The starting design is a 71-residue helical minibinder that rests its second and third helices against an H-NS histone family protein from a Rhodocyclaceae bacterium.

Starting design: SPEVERAAEEFRAIAREGGLRGLKRAFRRARRNYLEAMAYYFNKGDYQRNLEAYQEFQEVRAGYRIVLAAQ

Target: MSDFPDLTLIELRRLEVQIAQEIAGRRLRARLLRSMRELASAEGVTLEAVLASADPATLARRGRRGGRSGPRGPAPVRYMHPSNRALCWSGRGRTPAWIKAWLSTGGSMTALENAAARCAPVPRRG

A model of the two together, with the target as the first chain:
Amino acid sequence: MSDFPDLTLIELRRLEVQIAQEIAGRRLRARLLRSMRELASAEGVTLEAVLASADPATLARRGRRGGRSGPRGPAPVRYMHPSNRALCWSGRGRTPAWIKAWLSTGGSMTALENAAARCAPVPRRG
Amino acid sequence: SPEVERAAEEFRAIAREGGLRGLKRAFRRARRNYLEAMAYYFNKGDYQRNLEAYQEFQEVRAGYRIVLAAQ
Repeated sequence: MSDFPDLTLIELRRLEVQIAQEIAGRRLRARLLRSMRELASAEGVTLEAVLASADPATLARRGRRGGRSGPRGPAPVRYMHPSNRALCWSGRGRTPAWIKAWLSTGGSMTALENAAARCAPVPRRG
Repeated sequence: SPEVERAAEEFRAIAREGGLRGLKRAFRRARRNYLEAMAYYFNKGDYQRNLEAYQEFQEVRAGYRIVLAAQ
């Protein structure tokens, strides 16, 4: 720790800003963890499990061990319609009707994955 | 809020087609989608988008609660 009496006023002001930024960042992260824990509890799962399944490094290691591509993207939505962001799917459960319609018109699952990989957020309401 | 009203309009349409059961299923799916988005952004260190996803979920939940109360 620096000896405060030896710092210039400019150095003290810079340190003050850095401390404030660090505190704000820690408060934001704690709020986000709390918010995600709320949703995880409502889903009946632990936050730790949700974060582990979404970890890009863990997913990459798992895919590499198997010698084939497992679920790759850290994307919360694996499939998304290129023209309608409200149409999305995590890849879990029954195939949605909009995907069946997409395939019937000649669309590809790869195009849906590419749309989701462009970092589209969760579906919007409206 | 216009975002809440838009969410409510969407949930009303879902309730007309699928009733109370369809409404609740749609909300649970939305909640799961937002949780997955938040976890994704948290793991990337993108706390701003994480916060935005949570705020968007709060608007969706408010819209859902409006429609649920009317059932």

The binder's Leu35, Met38, Phe42 and Tyr47 cover a greasy stretch of the target that includes Leu32, Met36 and Leu39. Around this core, binder Arg31 forms a salt bridge with target Glu43, and binder Asn43 hydrogen-bonds to the backbone of target Leu51 and Ala54. All structures and binding outcomes here are predictions, with no experimental measurements behind them. Each trial modifies the best design so far, called the parent.

## Trial 1: Positions 33, 54 and 60

What do N33S, Y54L and V60I do together? Predicted affinity increases. Binder Leu54 keeps the tyrosine's contact with target Ser35 but gives up target Leu39 and a hydrogen bond to Glu38. The pose shifts, bringing binder Ile60 against target Ala86, while binder Ser33 grazes target Pro123. No single change can take the credit, and all three pass into the new parent.

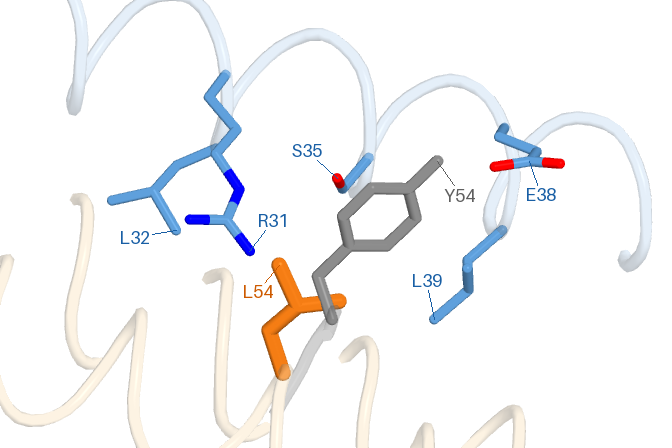
Y54L near target Leu32, Ser35, Glu38 and Leu39, with the old side chain gray, the new one orange and target residues blue. In every panel, a dashed line is a polar contact in that particular model; the text follows the consensus of the predictions, so the two can differ.

## Trial 2: Positions 6, 56 and 57

How does the design respond to R6L, E56D and F57I? Predicted affinity stays about the same. In a shifted pose, binder Asp56 gains a salt bridge to target Lys100, but binder Ile57 only brushes target Leu39, where the larger phenylalanine sat firmly. Binder Leu6 has no lasting contact. Gain and loss may cancel, and the parent stays.

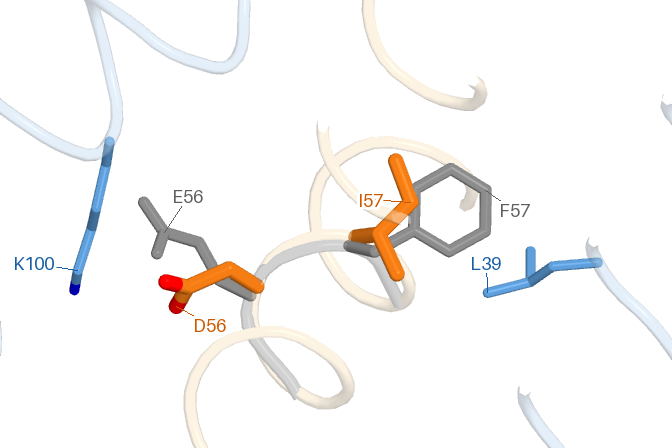
E56D and F57I with target Leu39 and Lys100, the old binder overlaid on the new pose.

## Trial 3: Positions 7 and 60

What follows from A7Y and I60V? The modelled interaction is about as strong as before. Binder Tyr7 hydrogen-bonds to target Ser69, and both new side chains meet target Gly70 as the pose moves. The contact from binder position 60 to target Ala86 disappears, so this looks like an even trade. Neither change is kept.

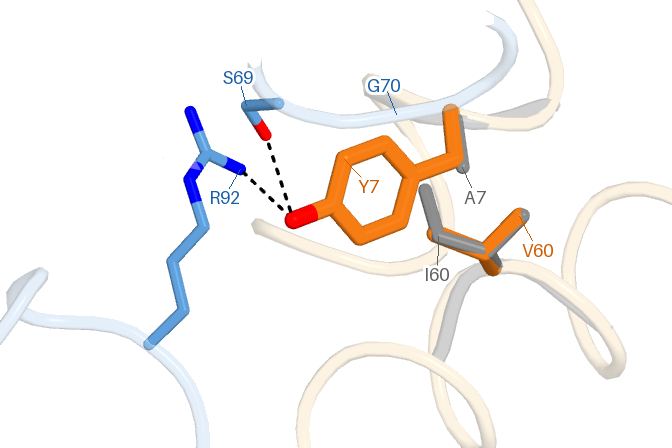
A7Y and I60V with target Ser69, Gly70 and Arg92, the old binder overlaid on the new pose.

## Trial 4: Positions 31, 35 and 57

Where do R31I, L35Y and F57L lead? Predicted affinity decreases sharply, and the parent stands. The variant cannot be placed reliably, so only the old contacts offer clues. Isoleucine cannot reproduce the salt bridge from binder Arg31 to target Glu43, and tyrosine's hydroxyl may suit the nonpolar site around target Met36 and Val50 poorly.

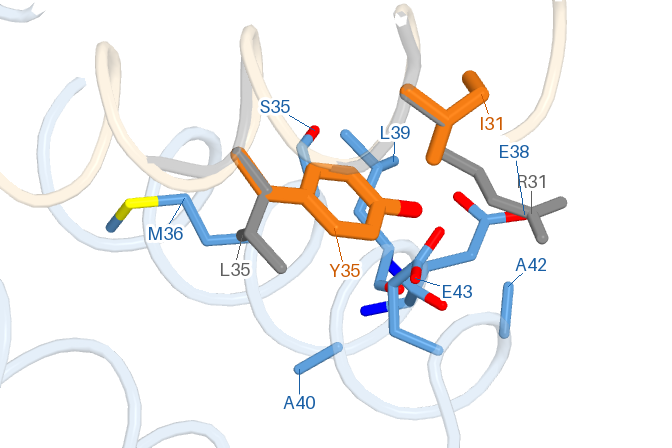
L35Y and R31I near target Met36, Leu39 and Glu43, the variant overlaid on the parent's pose.

## Trial 5: Positions 10 and 44

What is the effect of E10A with K44R? The pair is expected to enhance affinity. Binder Arg44 lies against target Pro56, as the lysine did, and adds a hydrogen bond to the backbone of target Ala54. That bond may outweigh the nearby positive charge of target Arg78. However, binder Ala10 also lets go of target Asn84 and Leu87, and the pose shifts, so the cause is uncertain. Both changes carry forward.

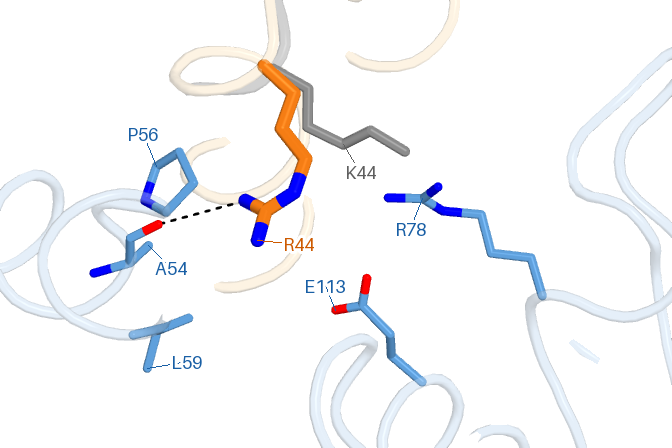
K44R near target Ala54, Pro56 and Arg78, the old binder overlaid on the new pose.

## Trial 6: Positions 33, 43 and 44

How do S33E, N43F and R44I fare? The modelled interaction gets much weaker. Binder Phe43 and Ile44 have no side-chain donors, and the hydrogen bonds to the backbone of target Leu51 and Ala54 vanish. Binder Ser33, by now bonded to the backbone of target Gly107, gives way to a glutamate beside target Ser69. Losing these polar anchors plausibly unseats the binder, and the parent is retained.

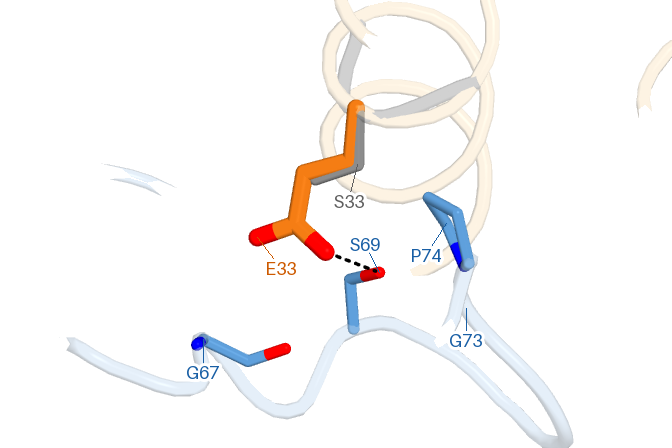
S33E near target Gly67, Ser69 and Pro74, the old binder overlaid on the new pose.

## Trial 7: Positions 44 and 59

What happens when R44L and E59L replace two charges with leucine? Predicted affinity decreases. Binder Leu44 still meets target Pro56 but cannot hydrogen-bond to Ala54, and binder Leu59 forfeits a salt bridge with target Lys100. Both sites seem to prefer a polar partner, and the changes are dropped.

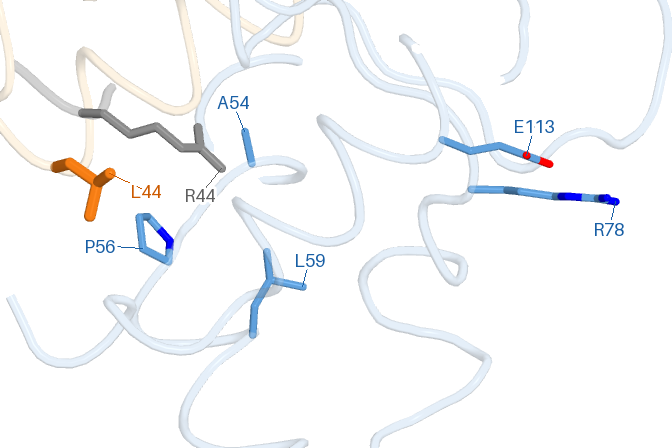
R44L beside target Ala54, Pro56 and Arg78.

## Trial 8: Positions 3, 40 and 50

What comes of E3D, Y40R and N50T? They are expected to reduce affinity, so the parent remains. Binder Tyr40 nestles against target Met109 and hydrogen-bonds to target Tyr79 and Glu113, whereas the arginine leaves that site for target Leu59. This seems the likeliest cost, since binder Thr50 still touches target Leu32 and binder Asp3 loses only a faint contact with target Lys100.

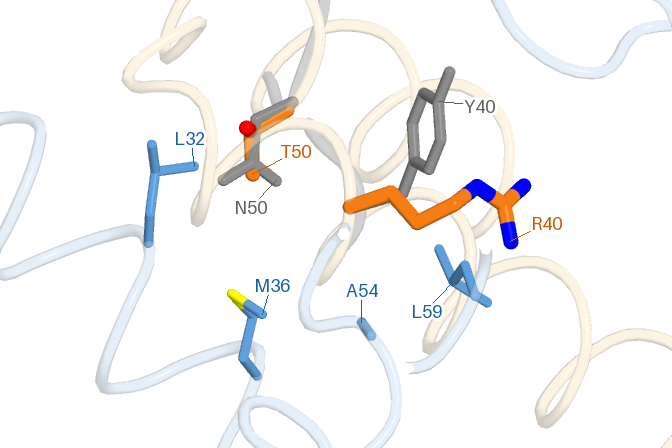
Y40R and N50T near target Leu32 and Leu59, the old binder overlaid on the new pose.

## Trial 9: Positions 33, 36 and 56

How does the interface take S33R, E36Y and E56Q? The modelled interaction gets weaker. In the parent, binder Ser33 and Glu36 hydrogen-bond to target Gly107, Met109 and Thr110. Their bulkier replacements find other partners in a shifted pose, and binder Gln56 trades target Lys100 for Arg85. The new contacts apparently fail to make up for the old fit, and none of the changes is kept.

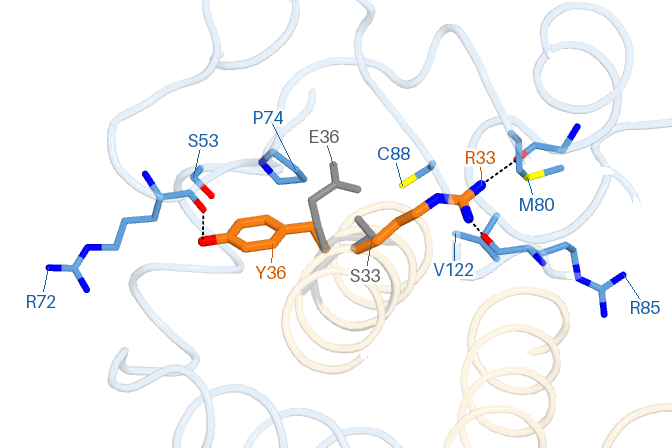
S33R and E36Y near target Arg72, Pro74 and Arg85, the old binder overlaid on the new pose.

## Trial 10: Positions 9, 11 and 50

What about E9A, F11Y and N50S? Predicted affinity increases, making this the new parent. Binder positions 9 and 11 have no stable hold on the target before or after. Binder Ser50 stays on target Leu32, which binder Phe42 now reaches too. A smaller side chain may leave room for that packing, but the contacts do not clearly explain the gain.

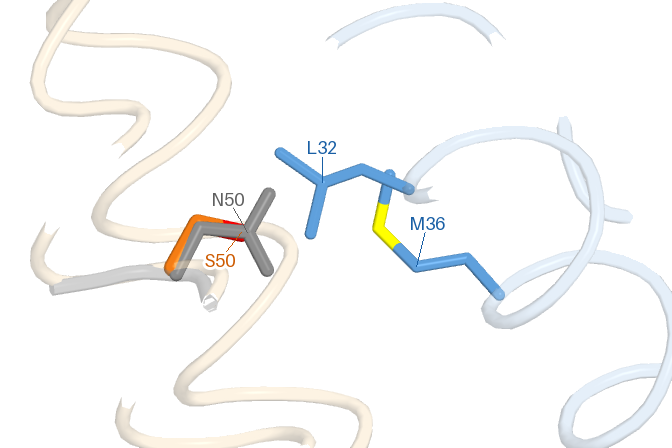
N50S beside target Leu32 and Met36.

## Trial 11: Positions 40, 43 and 52

Which way do Y40I, N43S and E52H move the design? They are expected to reduce affinity. Binder Ile40 loses the tyrosine's hydrogen bonds to target Tyr79 and Glu113. Binder Ser43, perhaps too short to stand in for asparagine, merely skims target Leu51 and Ala54, and binder His52 finds no steady partner. The parent is unchanged.

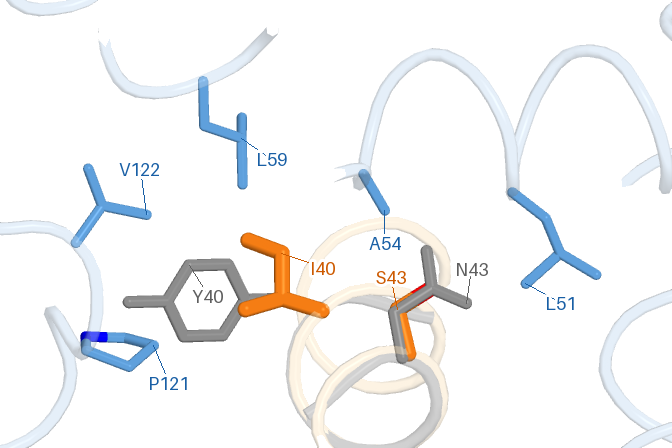
Y40I and N43S near target Leu51, Ala54 and Leu59, the old binder overlaid on the new pose.

## Trial 12: Positions 38 and 50

What if M38Q removes one methionine and S50M adds another? Predicted affinity decreases steeply, and both are discarded. Binder Gln38 loses target Ser35 and puts a polar amide by target Met36. Binder Met50 reaches that same residue and may crowd the core. Farther away, binder Asn43 and Arg44 both lose their hydrogen bonds to target Ala54.

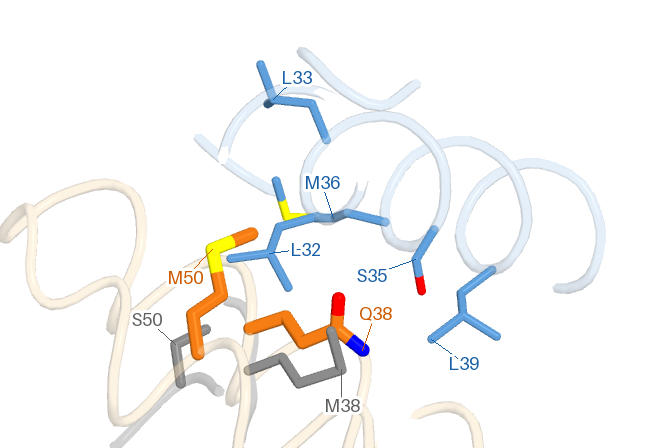
M38Q and S50M among target Leu32, Ser35 and Met36.

## Trial 13: Positions 31, 42 and 43

What results from R31M, F42D and N43R? The modelled interaction gets far weaker, and no dependable pose emerges. In the parent, binder Phe42 covers target Leu32, Leu33 and Met36, where burying an aspartate would probably be costly. The other changes remove the charge that pairs with target Glu43 and replace an asparagine bonded to the target backbone. Any could contribute, and the parent stays.

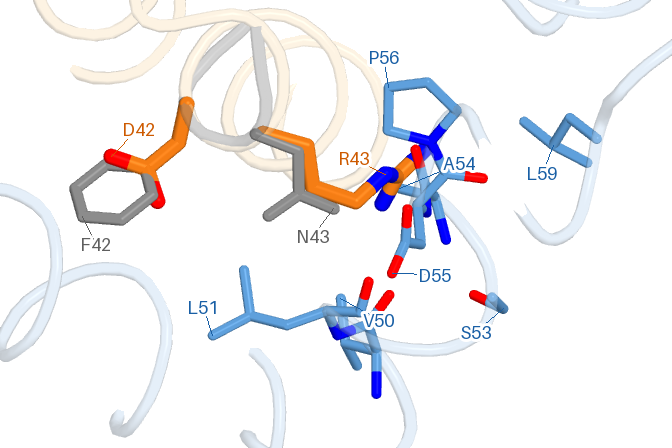
F42D and N43R near target Leu51, Ala54 and Pro56, the variant overlaid on the parent's pose.

## Trial 14: Positions 44, 49 and 54

How do R44Y, R49K and L54N compare with the parent? Predicted affinity decreases. Binder Tyr44 loses the bond to target Ala54. Binder Lys49 keeps target Trp89 and Gly93 but misses the backbone of Gly91, perhaps because it lacks arginine's broad, branched tip. Binder Asn54 hardly reaches target Ser35. All three are set aside.

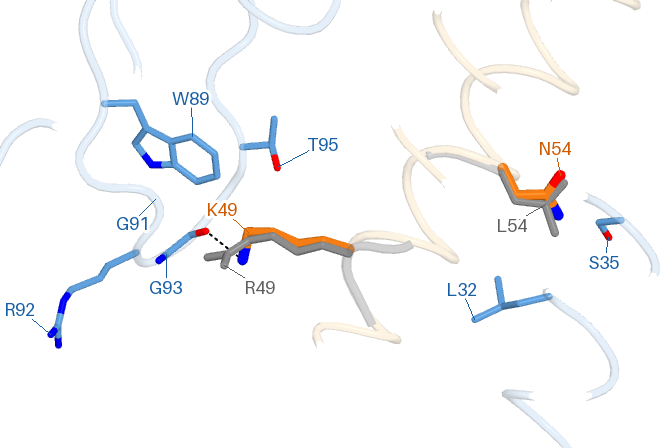
R49K and L54N with target Ser35, Trp89, Gly91 and Gly93.

## Trial 15: Positions 32, 35 and 40

What do R32D, L35F and Y40F bring? Expected affinity is essentially unchanged, so the parent holds. Binder Asp32 loses a salt bridge to target Glu43, while binder Phe35 leaves target Met36 and extends to Glu43 and Val45. Binder Phe40 stays against target Tyr79 and Met109 without hydrogen bonds. The ring may matter more than the hydroxyl, though gains elsewhere could mask a loss.

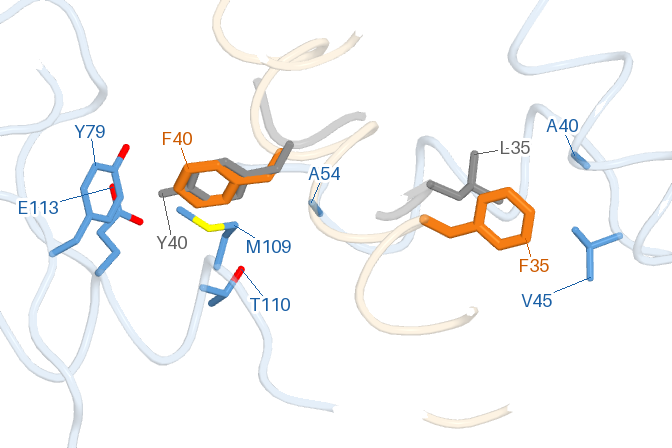
L35F and Y40F with target Val45, Tyr79 and Met109.

## Trial 16: Positions 29, 34 and 44

How do R29Q, Y34F and R44H play out? They are expected to reduce affinity greatly, and none is adopted. Binder His44 hydrogen-bonds to target Arg78 instead of the Ala54 backbone, and binder Phe34 keeps target Leu103 but loses Ser104. Binder position 29 remains marginal. These modest differences do not fully explain so large a drop.

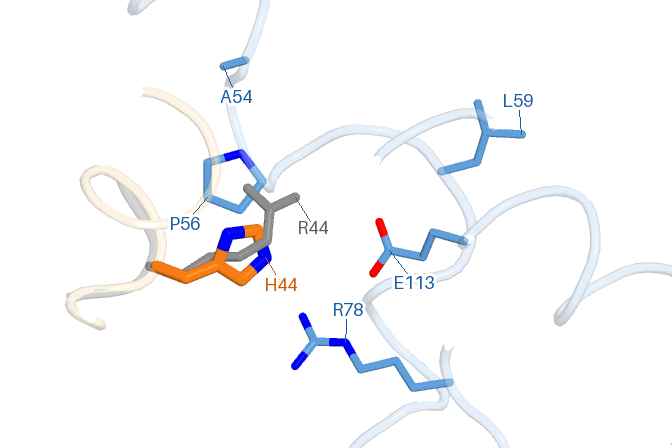
R44H beside target Ala54, Pro56 and Arg78.

## Trial 17: Positions 31 and 40

What happens with R31Y and Y40H? The modelled interaction holds roughly steady. Binder His40 fills the tyrosine's site and hydrogen-bonds to target Tyr79 and Thr110, again suggesting that a flat ring suits it. Binder Tyr31 gives up the salt bridge to target Glu43 but bonds to the backbone of target Leu39, which may compensate. The parent is kept.

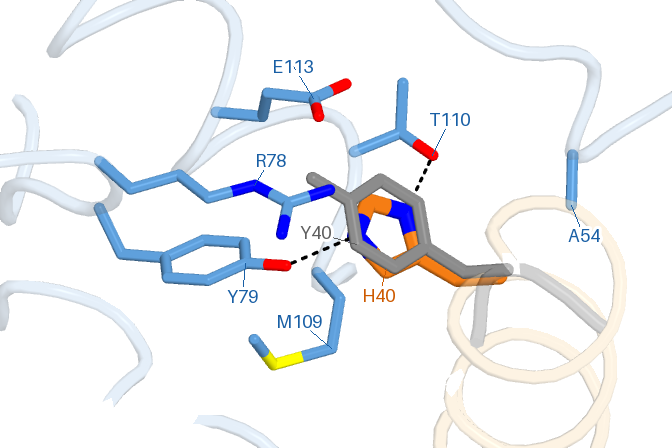
Y40H among target Tyr79, Met109, Thr110 and Glu113.

## What this target wants

The best design comes from trial 10 and carries E9A, E10A, F11Y, N33S, K44R, N50S, Y54L and V60I. Its predicted affinity is far higher than the starting design's.

Final design: SPEVERAAAAYRAIAREGGLRGLKRAFRRARRSYLEAMAYYFNRGDYQRSLEALQEFQEIRAGYRIVLAAQ

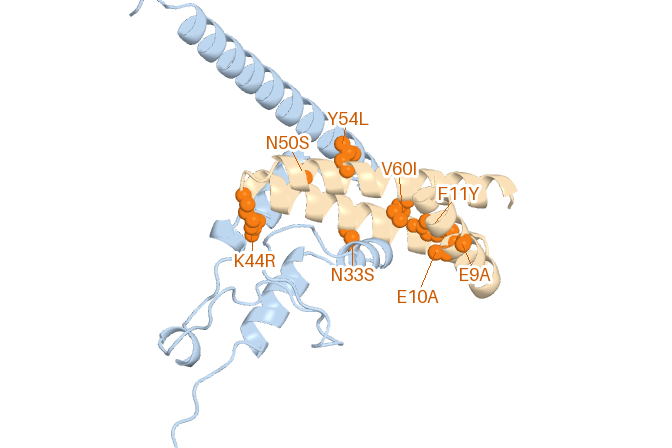
The final complex, with the target pale blue, the binder pale orange and side chains that differ from the start as orange spheres.

Because the changes came in groups, preferences at single positions are inferences. The predictions favor a hydrophobic core of binder Leu35, Met38, Phe42 and Tyr47 over target Leu32, Met36 and Leu39, with a small serine alongside at binder position 50. Phenylalanine appears tolerable at binder position 35. At binder position 40, they favor an aromatic ring against target Tyr79 and Met109, whether tyrosine, phenylalanine or histidine.

Around the core, they favor side chains that hydrogen-bond to the target's backbone: binder Ser33 to target Gly107, binder Asn43 and Arg44 to target Ala54, and binder Arg49 to target Gly91 and Gly93. Salt bridges link binder Arg31 and Arg32 to target Glu43, and binder Glu59 to target Lys100, although either arginine can go in some combinations at little predicted cost.

The binder changes to avoid are those that accompany weaker predicted binding: polar or charged groups at 35, 38 and 42, larger side chains at 33 and 50, a nonaromatic residue at 40, and any of the tested replacements for Asn43 or Arg44.